Designing a minibinder against CarD

A tryptophan sits on a helix of our target, offering a broad ring to pack against and a ring nitrogen that can donate a hydrogen bond. Around it lie tyrosines, methionines and a good deal of positive charge. The protein is CarD, a bacterial transcription factor that binds RNA polymerase, and we approach it with a 90-residue minibinder.

Here is the target: MAVYPAHGVGLIEAIESQTIGGVDQSFYVMRILDNDMTIMIPTANSDNVGLRAIISADEVDKVITILKERDITITPQTWNRRYRDYMDKIKTGSVFEVSVVLRDLYLLRADKDLSYGERKMLDTAKNLLIKEISLAKEIDEQEVELQIEEIFS

And here is the starting design: SERDREFFRAMVSILIEGLGISKEEIRERAKKKPEFPPLSEIVANRLKEAFREFLGPDDFDEDDISPDEVNEQVAFYLSGPPILEEVLNQ

This is the structural model for those sequences.
């Protein structure tokens, strides 16, 4: 099992070769488990696009530590810049960067009613974490969601 | 909310009129891979006006966003929400 940024967890089913522009390239053939979509990822680009294994239990502990951090300042930003900053973090494929996005949005929610876009971004980051933590620790997604909500209660 | 529905109606209307795509194409793109054809400056500017009305001038800067970024944010908003189906079925 592996994780592809923004698409989530998938299964690498094959490695296939194709000749593109006179150069042989190999590809991972990956099926995204959430929607059964098949994607092809050049093996030479896999690290560059952020393809990775599912996190370990120790890395889940680090995620929880990030979510619990409170000594941070949320600066005022236009939606243009908030969207850009948060989406850049999500696109890294790093579970730790996604954790920062989720933490910041939960803390912002304590200060104000979130806009439609901010709520959608929170749900996006939360769902990415829930799916990966659930697989890493082999616990139900509902239980992971409750644990996350308890951190910010 | 009715404000959210008005925003979604505006985006859908601008996409249909500006890109010449159907409601069904919007529905399909929103479900699978929310990616819309490139925006002309005219269509992008209409969408920016809709964003400004929805977000307010203090929270949205029309001059700090490109047509490609407008496209990305439209795709983000339309990606799979129940409110989109309500708007498309009207």
């Amino acid at each position: 099992m592996a994780v592809y940024p923004a698409h989530g967890v998938g299964l690498i089913e094959a490695i296939e070769s194709q000749t593109i522009g006179g150069v042989d390239q190999s590809f991972y053939v990956m099926r995204i488990l959430d929607n059964d979509m098949t994607i092809m990822i050049p093996t030479a680009n896999s690290d560059n696009v952020g393809l990775r294994a599912i996190i370990s239990a120790d890395e889940v502990d680090k995620v929880i530590t990030i979510l619990k951090e409170r000594d941070i300042t949320i600066t005022p930003q236009t939606w243009n810049r908030r969207y850009r900053d948060y989406m850049d973090k999500i696109k890294t494929g790093s579970v730790f960067e996604v954790s920062v996005v989720l933490r910041d949005l939960y803390l912002l929610r304590a200060d104000k009613d979130l806009s439609y876009g901010e709520r959608k971004m929170l749900d996006t980051a939360k769902n990415l974490l829930i799916k990966e933590i659930s697989l890493a620790k082999e616990i139900d997604e509902q239980e992971v969601e409750l644990q996350i909500e308890e951190i910010f209660s | 909310s009715e404000r959210d529905r008005e925003f979604f109606r505006a985006m859908v209307s601008i996409l249909i009129e500006g890109l010449g795509i159907s409601k069904e194409e919007i529905r399909e793109r929103a479900k699978k891979k929310p990616e819309f054809p490139p925006l002309s400056e005219i269509v992008a500017n209409r969408l920016k006006e809709a964003f400004r009305e929805f977000l307010g001038p203090d929270d949205f800067d029309e001059d700090d966003i490109s047509p490609d970024e407008v496209n990305e944010q439209v795709a983000f908003y339309l990606s799979g929400p129940p409110i989109l189906e309500e708007v498309l079925n009207q």

Every structure is computed, and so is every judgment that a change strengthens, weakens or preserves binding; nothing is measured.

At the outset, the binder's fourth helix lies against the target's Trp79, Tyr83 and Tyr116, while an acidic binder loop faces the target's Asn80, Arg81 and Arg84. Each variant is built on the running best and compared with it. Changes always refer to the binder.

We begin with p.Ser79Tyr. This loop serine hydrogen-bonds through its backbone to the target's Lys120. The change is predicted to spare affinity, and we keep the starting design. Tyrosine makes the same bond, presumably because a backbone contact asks little of the side chain.

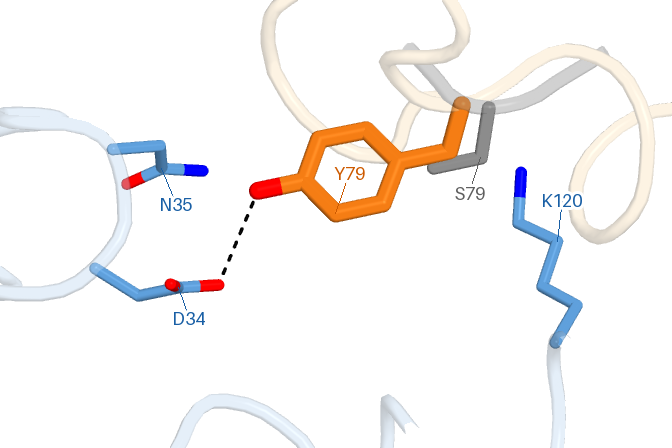
The p.Ser79Tyr change, with the old side chain in gray, the new one in orange, and the target's Asp34, Asn35 and Lys120 in blue. These views use one predicted model apiece and draw its polar contacts as dashes; the discussion ignores those that don't recur across predictions.

Now take p.Asp4Tyr + p.Pro81Asp. Asp4, in the first helix, forms a salt bridge with the target's Arg119, and Pro81, in a loop, grazes its Tyr116 and Lys120. In the calculation, the pair appears neutral, so neither is kept. Tyr4 packs on the target's Tyr116 and hydrogen-bonds to Arg119, while Asp81 hydrogen-bonds to Tyr116. But the binder's Phe54 comes off Tyr116, and its Leu55 and Phe76 come off the target's Trp79. Gains and losses may cancel.

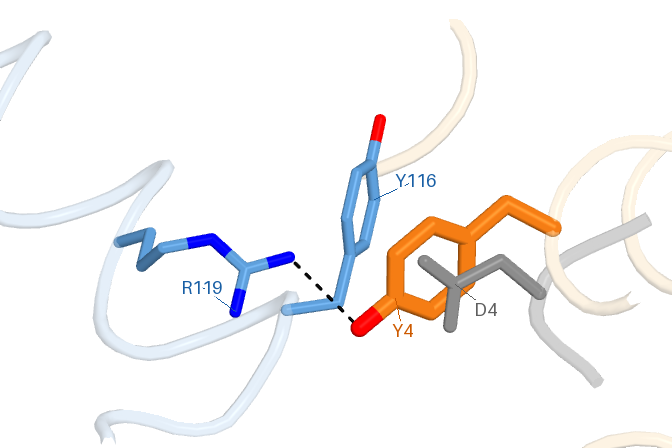
The p.Asp4Tyr change beside the target's Tyr116 and Arg119.

Next is p.Gln73Ile, in the fourth helix. The glutamine hydrogen-bonds to the target's Trp79 and packs on its Tyr83. The computed verdict is neutral, and glutamine stays. Isoleucine packs on both rings, so nonpolar contact seems able to stand in for the hydrogen bond.

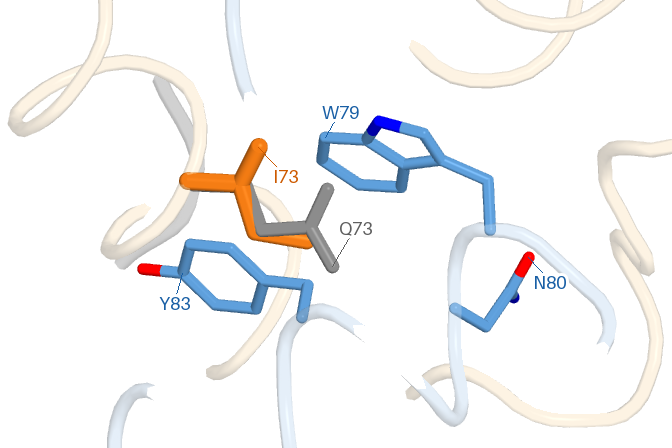
The p.Gln73Ile change with the target's Trp79, Asn80 and Tyr83.

Further along that helix comes p.Phe76Gln + p.Tyr77Trp. Phe76 lies against the target's Trp79, Tyr83, Met87, Lys120 and Met121. Tyr77 packs on the target's Trp79 and Tyr116 and hydrogen-bonds to the former. The pair is predicted to compromise affinity severely, and we drop it. The binder can no longer be placed with confidence, so we have no new contacts to inspect. A polar amide may suit that greasy patch poorly, or tryptophan may be too bulky; we cannot separate the two.

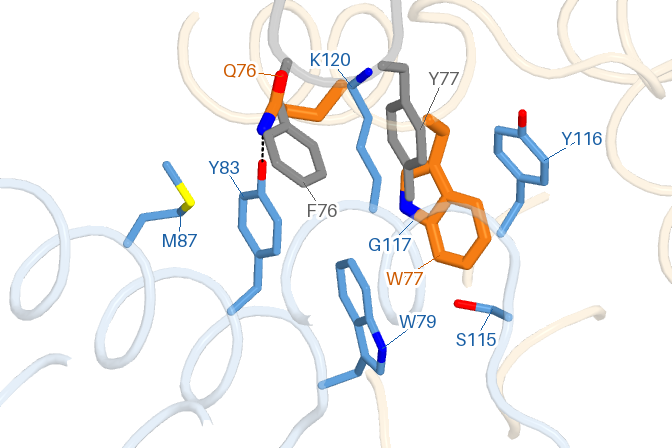
The p.Phe76Gln + p.Tyr77Trp changes among the target's Trp79, Tyr83, Met87, Tyr116 and Lys120.

With p.Tyr77Arg, we alter only the tyrosine that spans the target's Trp79 and Tyr116. In the model, this appears to weaken binding, and tyrosine stays. Arginine still packs on Tyr116 and bonds to it through the backbone, but loses the tryptophan. The binder's Leu55 also leaves that ring, and its Asp59 loses a backbone bond there. A flexible, positive side chain is probably a poor substitute for a ring on this already basic surface.

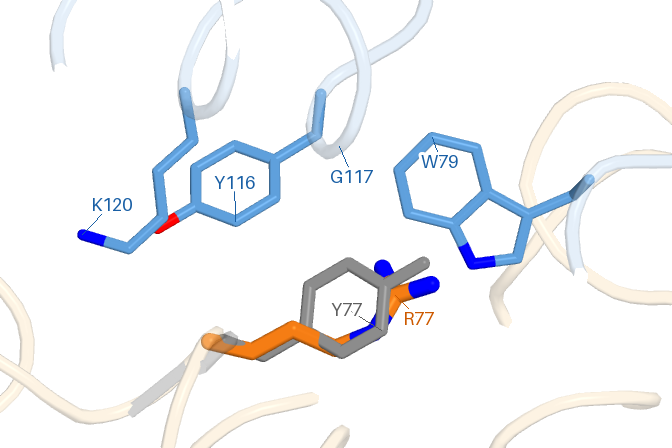
The p.Tyr77Arg change with the target's Trp79, Tyr116, Gly117 and Lys120.

Consider p.Phe54Tyr + p.Val70Ile. Phe54, in the third helix, packs on the target's Tyr116, while Val70, in the fourth, has no lasting contact with the target. The predicted verdict is a gain, and both changes enter the running best. Tyr54 only brushes Tyr116, and Ile70 still makes no steady contact. The binder's Tyr77 picks up the target's Gly117, while its Phe76 loses Trp79 and Met87. These contacts do not explain the gain, and neither change can claim it alone.

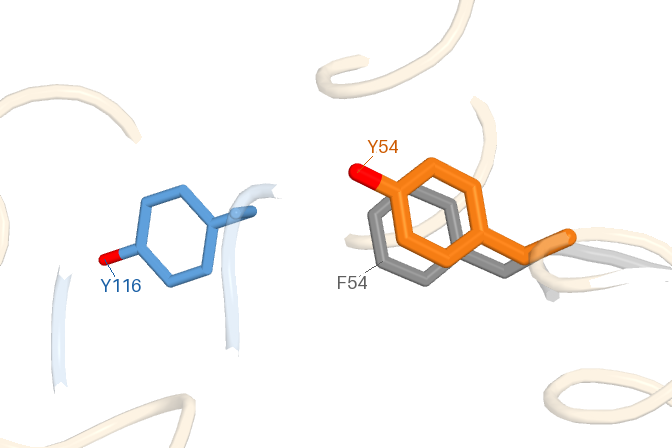
The p.Phe54Tyr change beside the target's Tyr116.

We return to the loop with p.Pro81Ser, where the proline now just grazes the target's Tyr116. This change is predicted to boost affinity, and we carry it forward. Serine hydrogen-bonds to Tyr116, and the backbones of the binder's Phe76 and Tyr77 gain bonds to the target's Lys120. Removing a rigid proline may help the end of the helix settle. Aspartate also bonded to Tyr116 without a net gain, but it came with a second change.

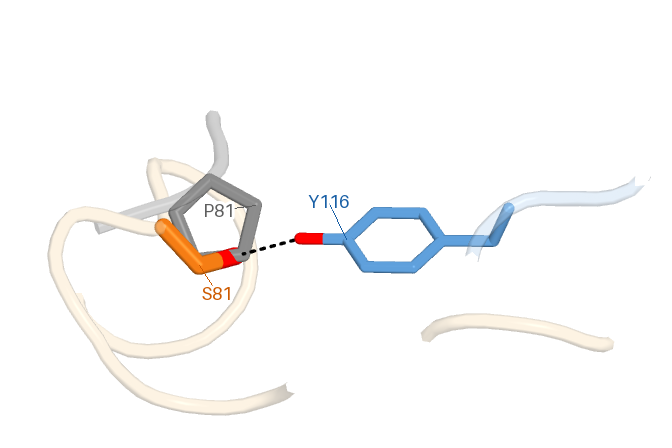
The p.Pro81Ser change beside the target's Tyr116.

Over in the acidic loop, we have p.Asp64Ala. The aspartate forms salt bridges with the target's Arg81 and Arg84, and its backbone bonds to Asn80 and Arg84. By computation, binding appears to suffer badly, and the change is discarded. Alanine retains only the backbone bond to Arg84. The likely cost is leaving two neighboring arginines without the carboxylate they shared.

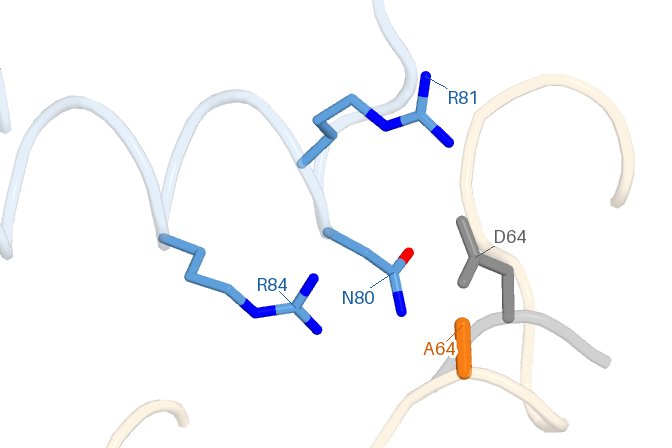
The p.Asp64Ala change facing the target's Asn80, Arg81 and Arg84.

Back on the fourth helix is p.Glu72Ile + p.Phe76Leu. Glu72 packs on and hydrogen-bonds to the target's Tyr83, and forms a salt bridge with Lys91. Phe76 packs on the target's Tyr83, Lys120 and Met121. The computed verdict is a large loss, so we keep neither. Isoleucine hardly reaches Tyr83 and cannot pair with the lysine. Leucine keeps Tyr83 and a backbone bond to Lys120, but gives up the other packing. Either the missing charge or the smaller side chain could be responsible, or both.

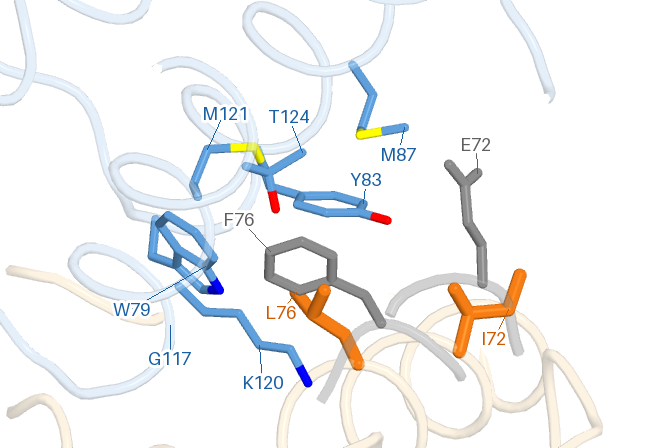
The p.Glu72Ile + p.Phe76Leu changes with the target's Trp79, Tyr83, Met87, Lys120 and Met121.

Then comes p.Gln73Tyr, at the glutamine that touches the target's Trp79 and Tyr83. This is predicted to compromise affinity, and glutamine remains. Tyrosine packs on Tyr83 and bonds to the backbone of the target's Asn80, but does not engage the tryptophan. Glutamine and isoleucine both do, which suggests that contact with that ring matters here, whether polar or nonpolar.

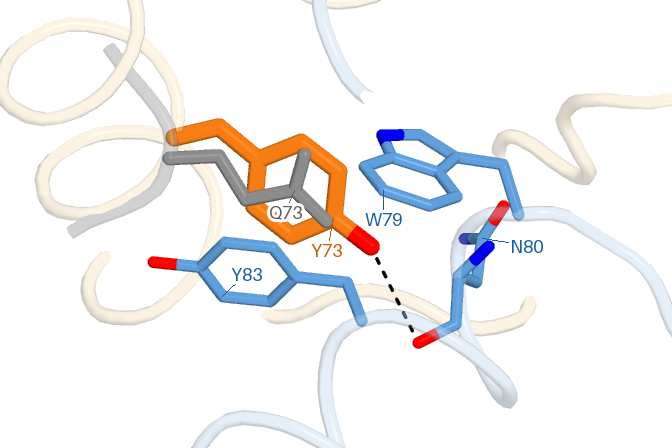
The p.Gln73Tyr change with the target's Trp79, Asn80 and Tyr83.

With p.Asp64Ser, we revisit the aspartate that bridges the target's Arg81 and Arg84. In the model, binding appears to weaken, and we set the variant aside. Serine hydrogen-bonds to the target's Asn80 but makes neither salt bridge. The predicted loss is milder than with alanine, so a hydroxyl may compensate in part.

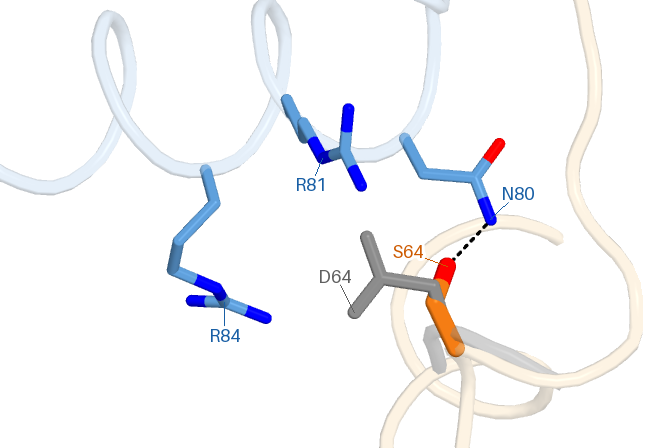
The p.Asp64Ser change facing the target's Asn80, Arg81 and Arg84.

In the same loop is p.Phe60Asn + p.Asp64Gln. Phe60 packs on the target's Asn80, near the arginines held by Asp64. The predicted verdict is a loss, and the running best stands. Asn60 merely skims the target's Thr78, and Gln64 has no stable partner. Backbone bonds from the binder's Asp59 and Asp61 go too. This fits a need for negative charge at position 64, though losing the phenylalanine may contribute.

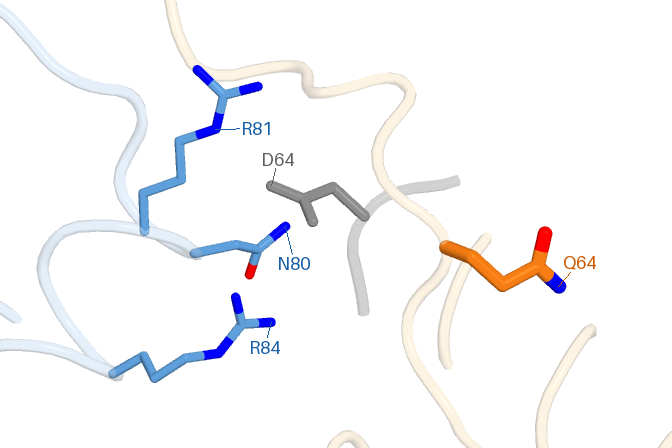
The p.Asp64Gln change facing the target's Asn80, Arg81 and Arg84.

Now to p.Leu55Ala, in the third helix, where leucine rests against the target's Trp79. The change is predicted to lower affinity and is not kept. Alanine makes no steady contact, probably because it is too short. The binder's Phe60 now packs on the tryptophan, apparently without making up the difference.

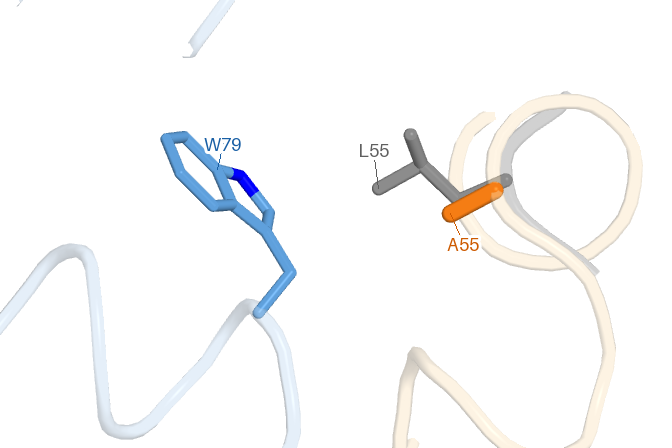
The p.Leu55Ala change beside the target's Trp79.

Next, p.Ser79Trp replaces the binder serine whose backbone bonds to the target's Lys120. In the calculation, it appears neutral, and serine stays. The backbone bond persists and the new ring adds no contact. As with tyrosine, the side chain seems to matter little.

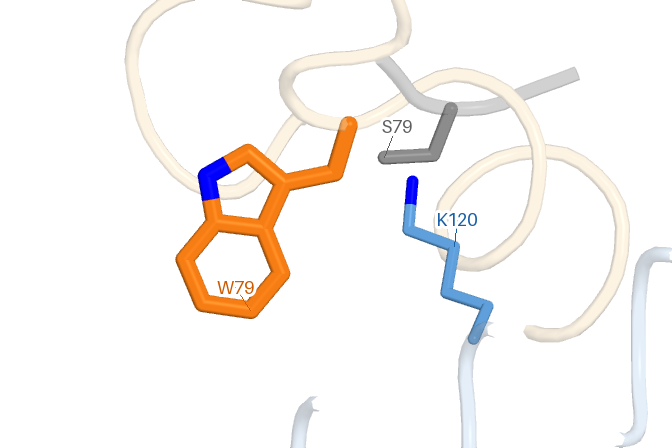
The p.Ser79Trp change beside the target's Lys120.

One position earlier is p.Leu78Phe. This leucine ends the fourth helix and only grazes the target's Lys120. The computed verdict is a gain, and phenylalanine joins the running best. It too scarcely touches the lysine, but contacts shift elsewhere. The binder's Tyr54 bonds to the backbone of the target's Tyr116, and its Gln73 packs on the target's Trp79. Meanwhile, the binder's Tyr77 loses its hydrogen bond to that tryptophan, and its Asp59 comes near the like-charged Glu118 of the target. The benefit may be indirect, through how the helix sits.

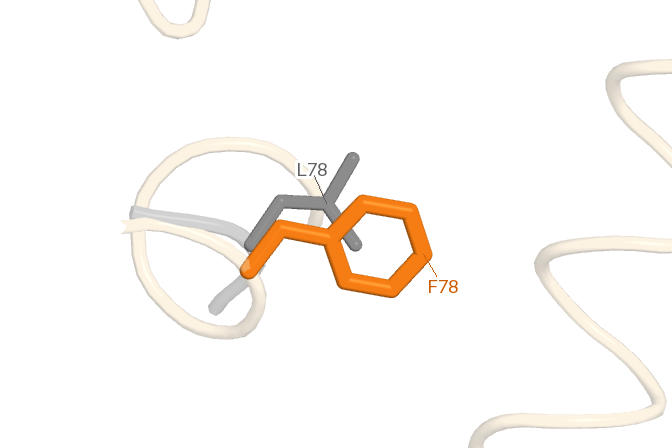
The p.Leu78Phe change, with no target residue near enough to be drawn.

Take p.Ser66Thr, at a loop serine with no steady target contact. It is predicted to spare affinity, and we leave serine in place. Threonine finds no partner either, so its extra methyl group probably has little to act on.

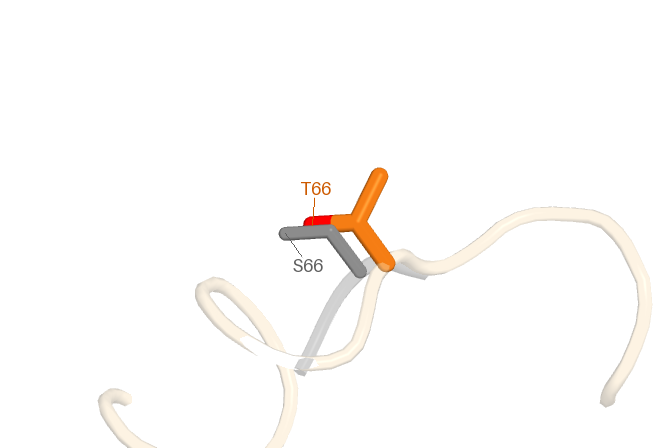
The p.Ser66Thr change, with no target residue close enough to show.

In another loop, p.Glu35Leu replaces a glutamate that also makes no lasting contact with the target. In the model, it appears neutral and is not adopted. Leucine likewise stays clear of the target. The binder's Phe76 loses packing on the target's Gly117, and its Tyr77 a backbone bond to Lys120, with no evident cost.

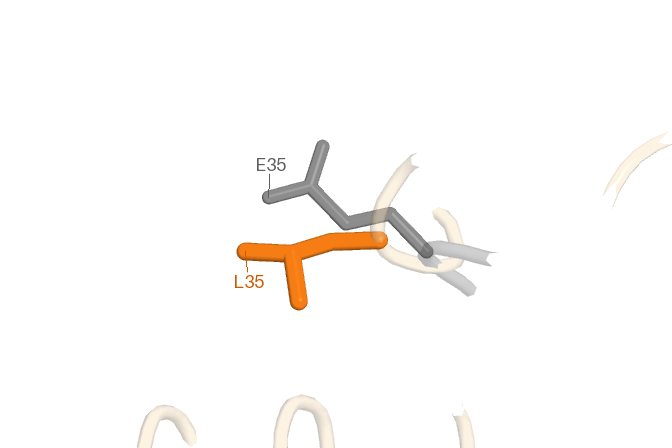
The p.Glu35Leu change, with no target residue within drawing range.

Our best design, then, carries p.Phe54Tyr + p.Val70Ile + p.Leu78Phe + p.Pro81Ser. It is predicted to bind far better than the start, with a confidently modelled interface.

Here is its sequence: SERDREFFRAMVSILIEGLGISKEEIRERAKKKPEFPPLSEIVANRLKEAFREYLGPDDFDEDDISPDEINEQVAFYFSGSPILEEVLNQ

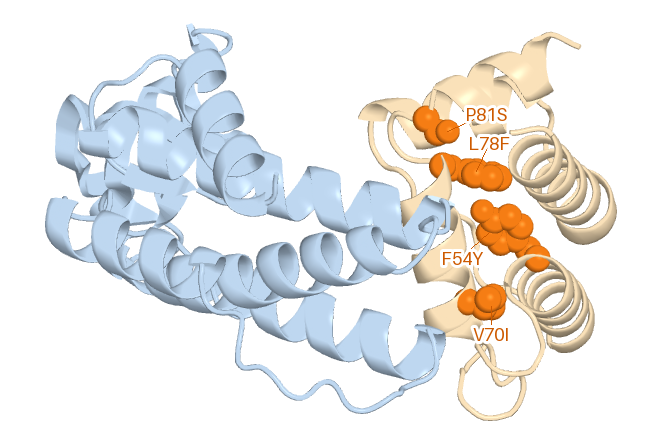
The final complex, with the target in pale blue, the binder in pale orange, and side chains that differ from the start as orange spheres.

So what does CarD want from a binder? The predictions favor a negative charge at binder position 64, facing the target's Arg81 and Arg84. They favor surrounding the target's Trp79, with a leucine-sized hydrophobic side chain at binder position 55 and glutamine or isoleucine at 73. On the binder's fourth helix, they favor keeping Tyr77 against the target's Tyr116, Phe76 against its Tyr83, Lys120 and Met121, and Glu72 toward its Lys91, although the evidence for Phe76 and Glu72 comes from paired changes.

At the edges, the predictions favor serine at binder position 81, bonding to the target's Tyr116, phenylalanine at 78, and Tyr54 together with Ile70. Binder positions 35, 66 and 79 tolerate what was tried. What they disfavor is removing the charge at 64, shortening 55, or placing tyrosine at 73 or arginine at 77. In these models, the gains come from changes at the margins, with the central aromatic and acidic residues left in place.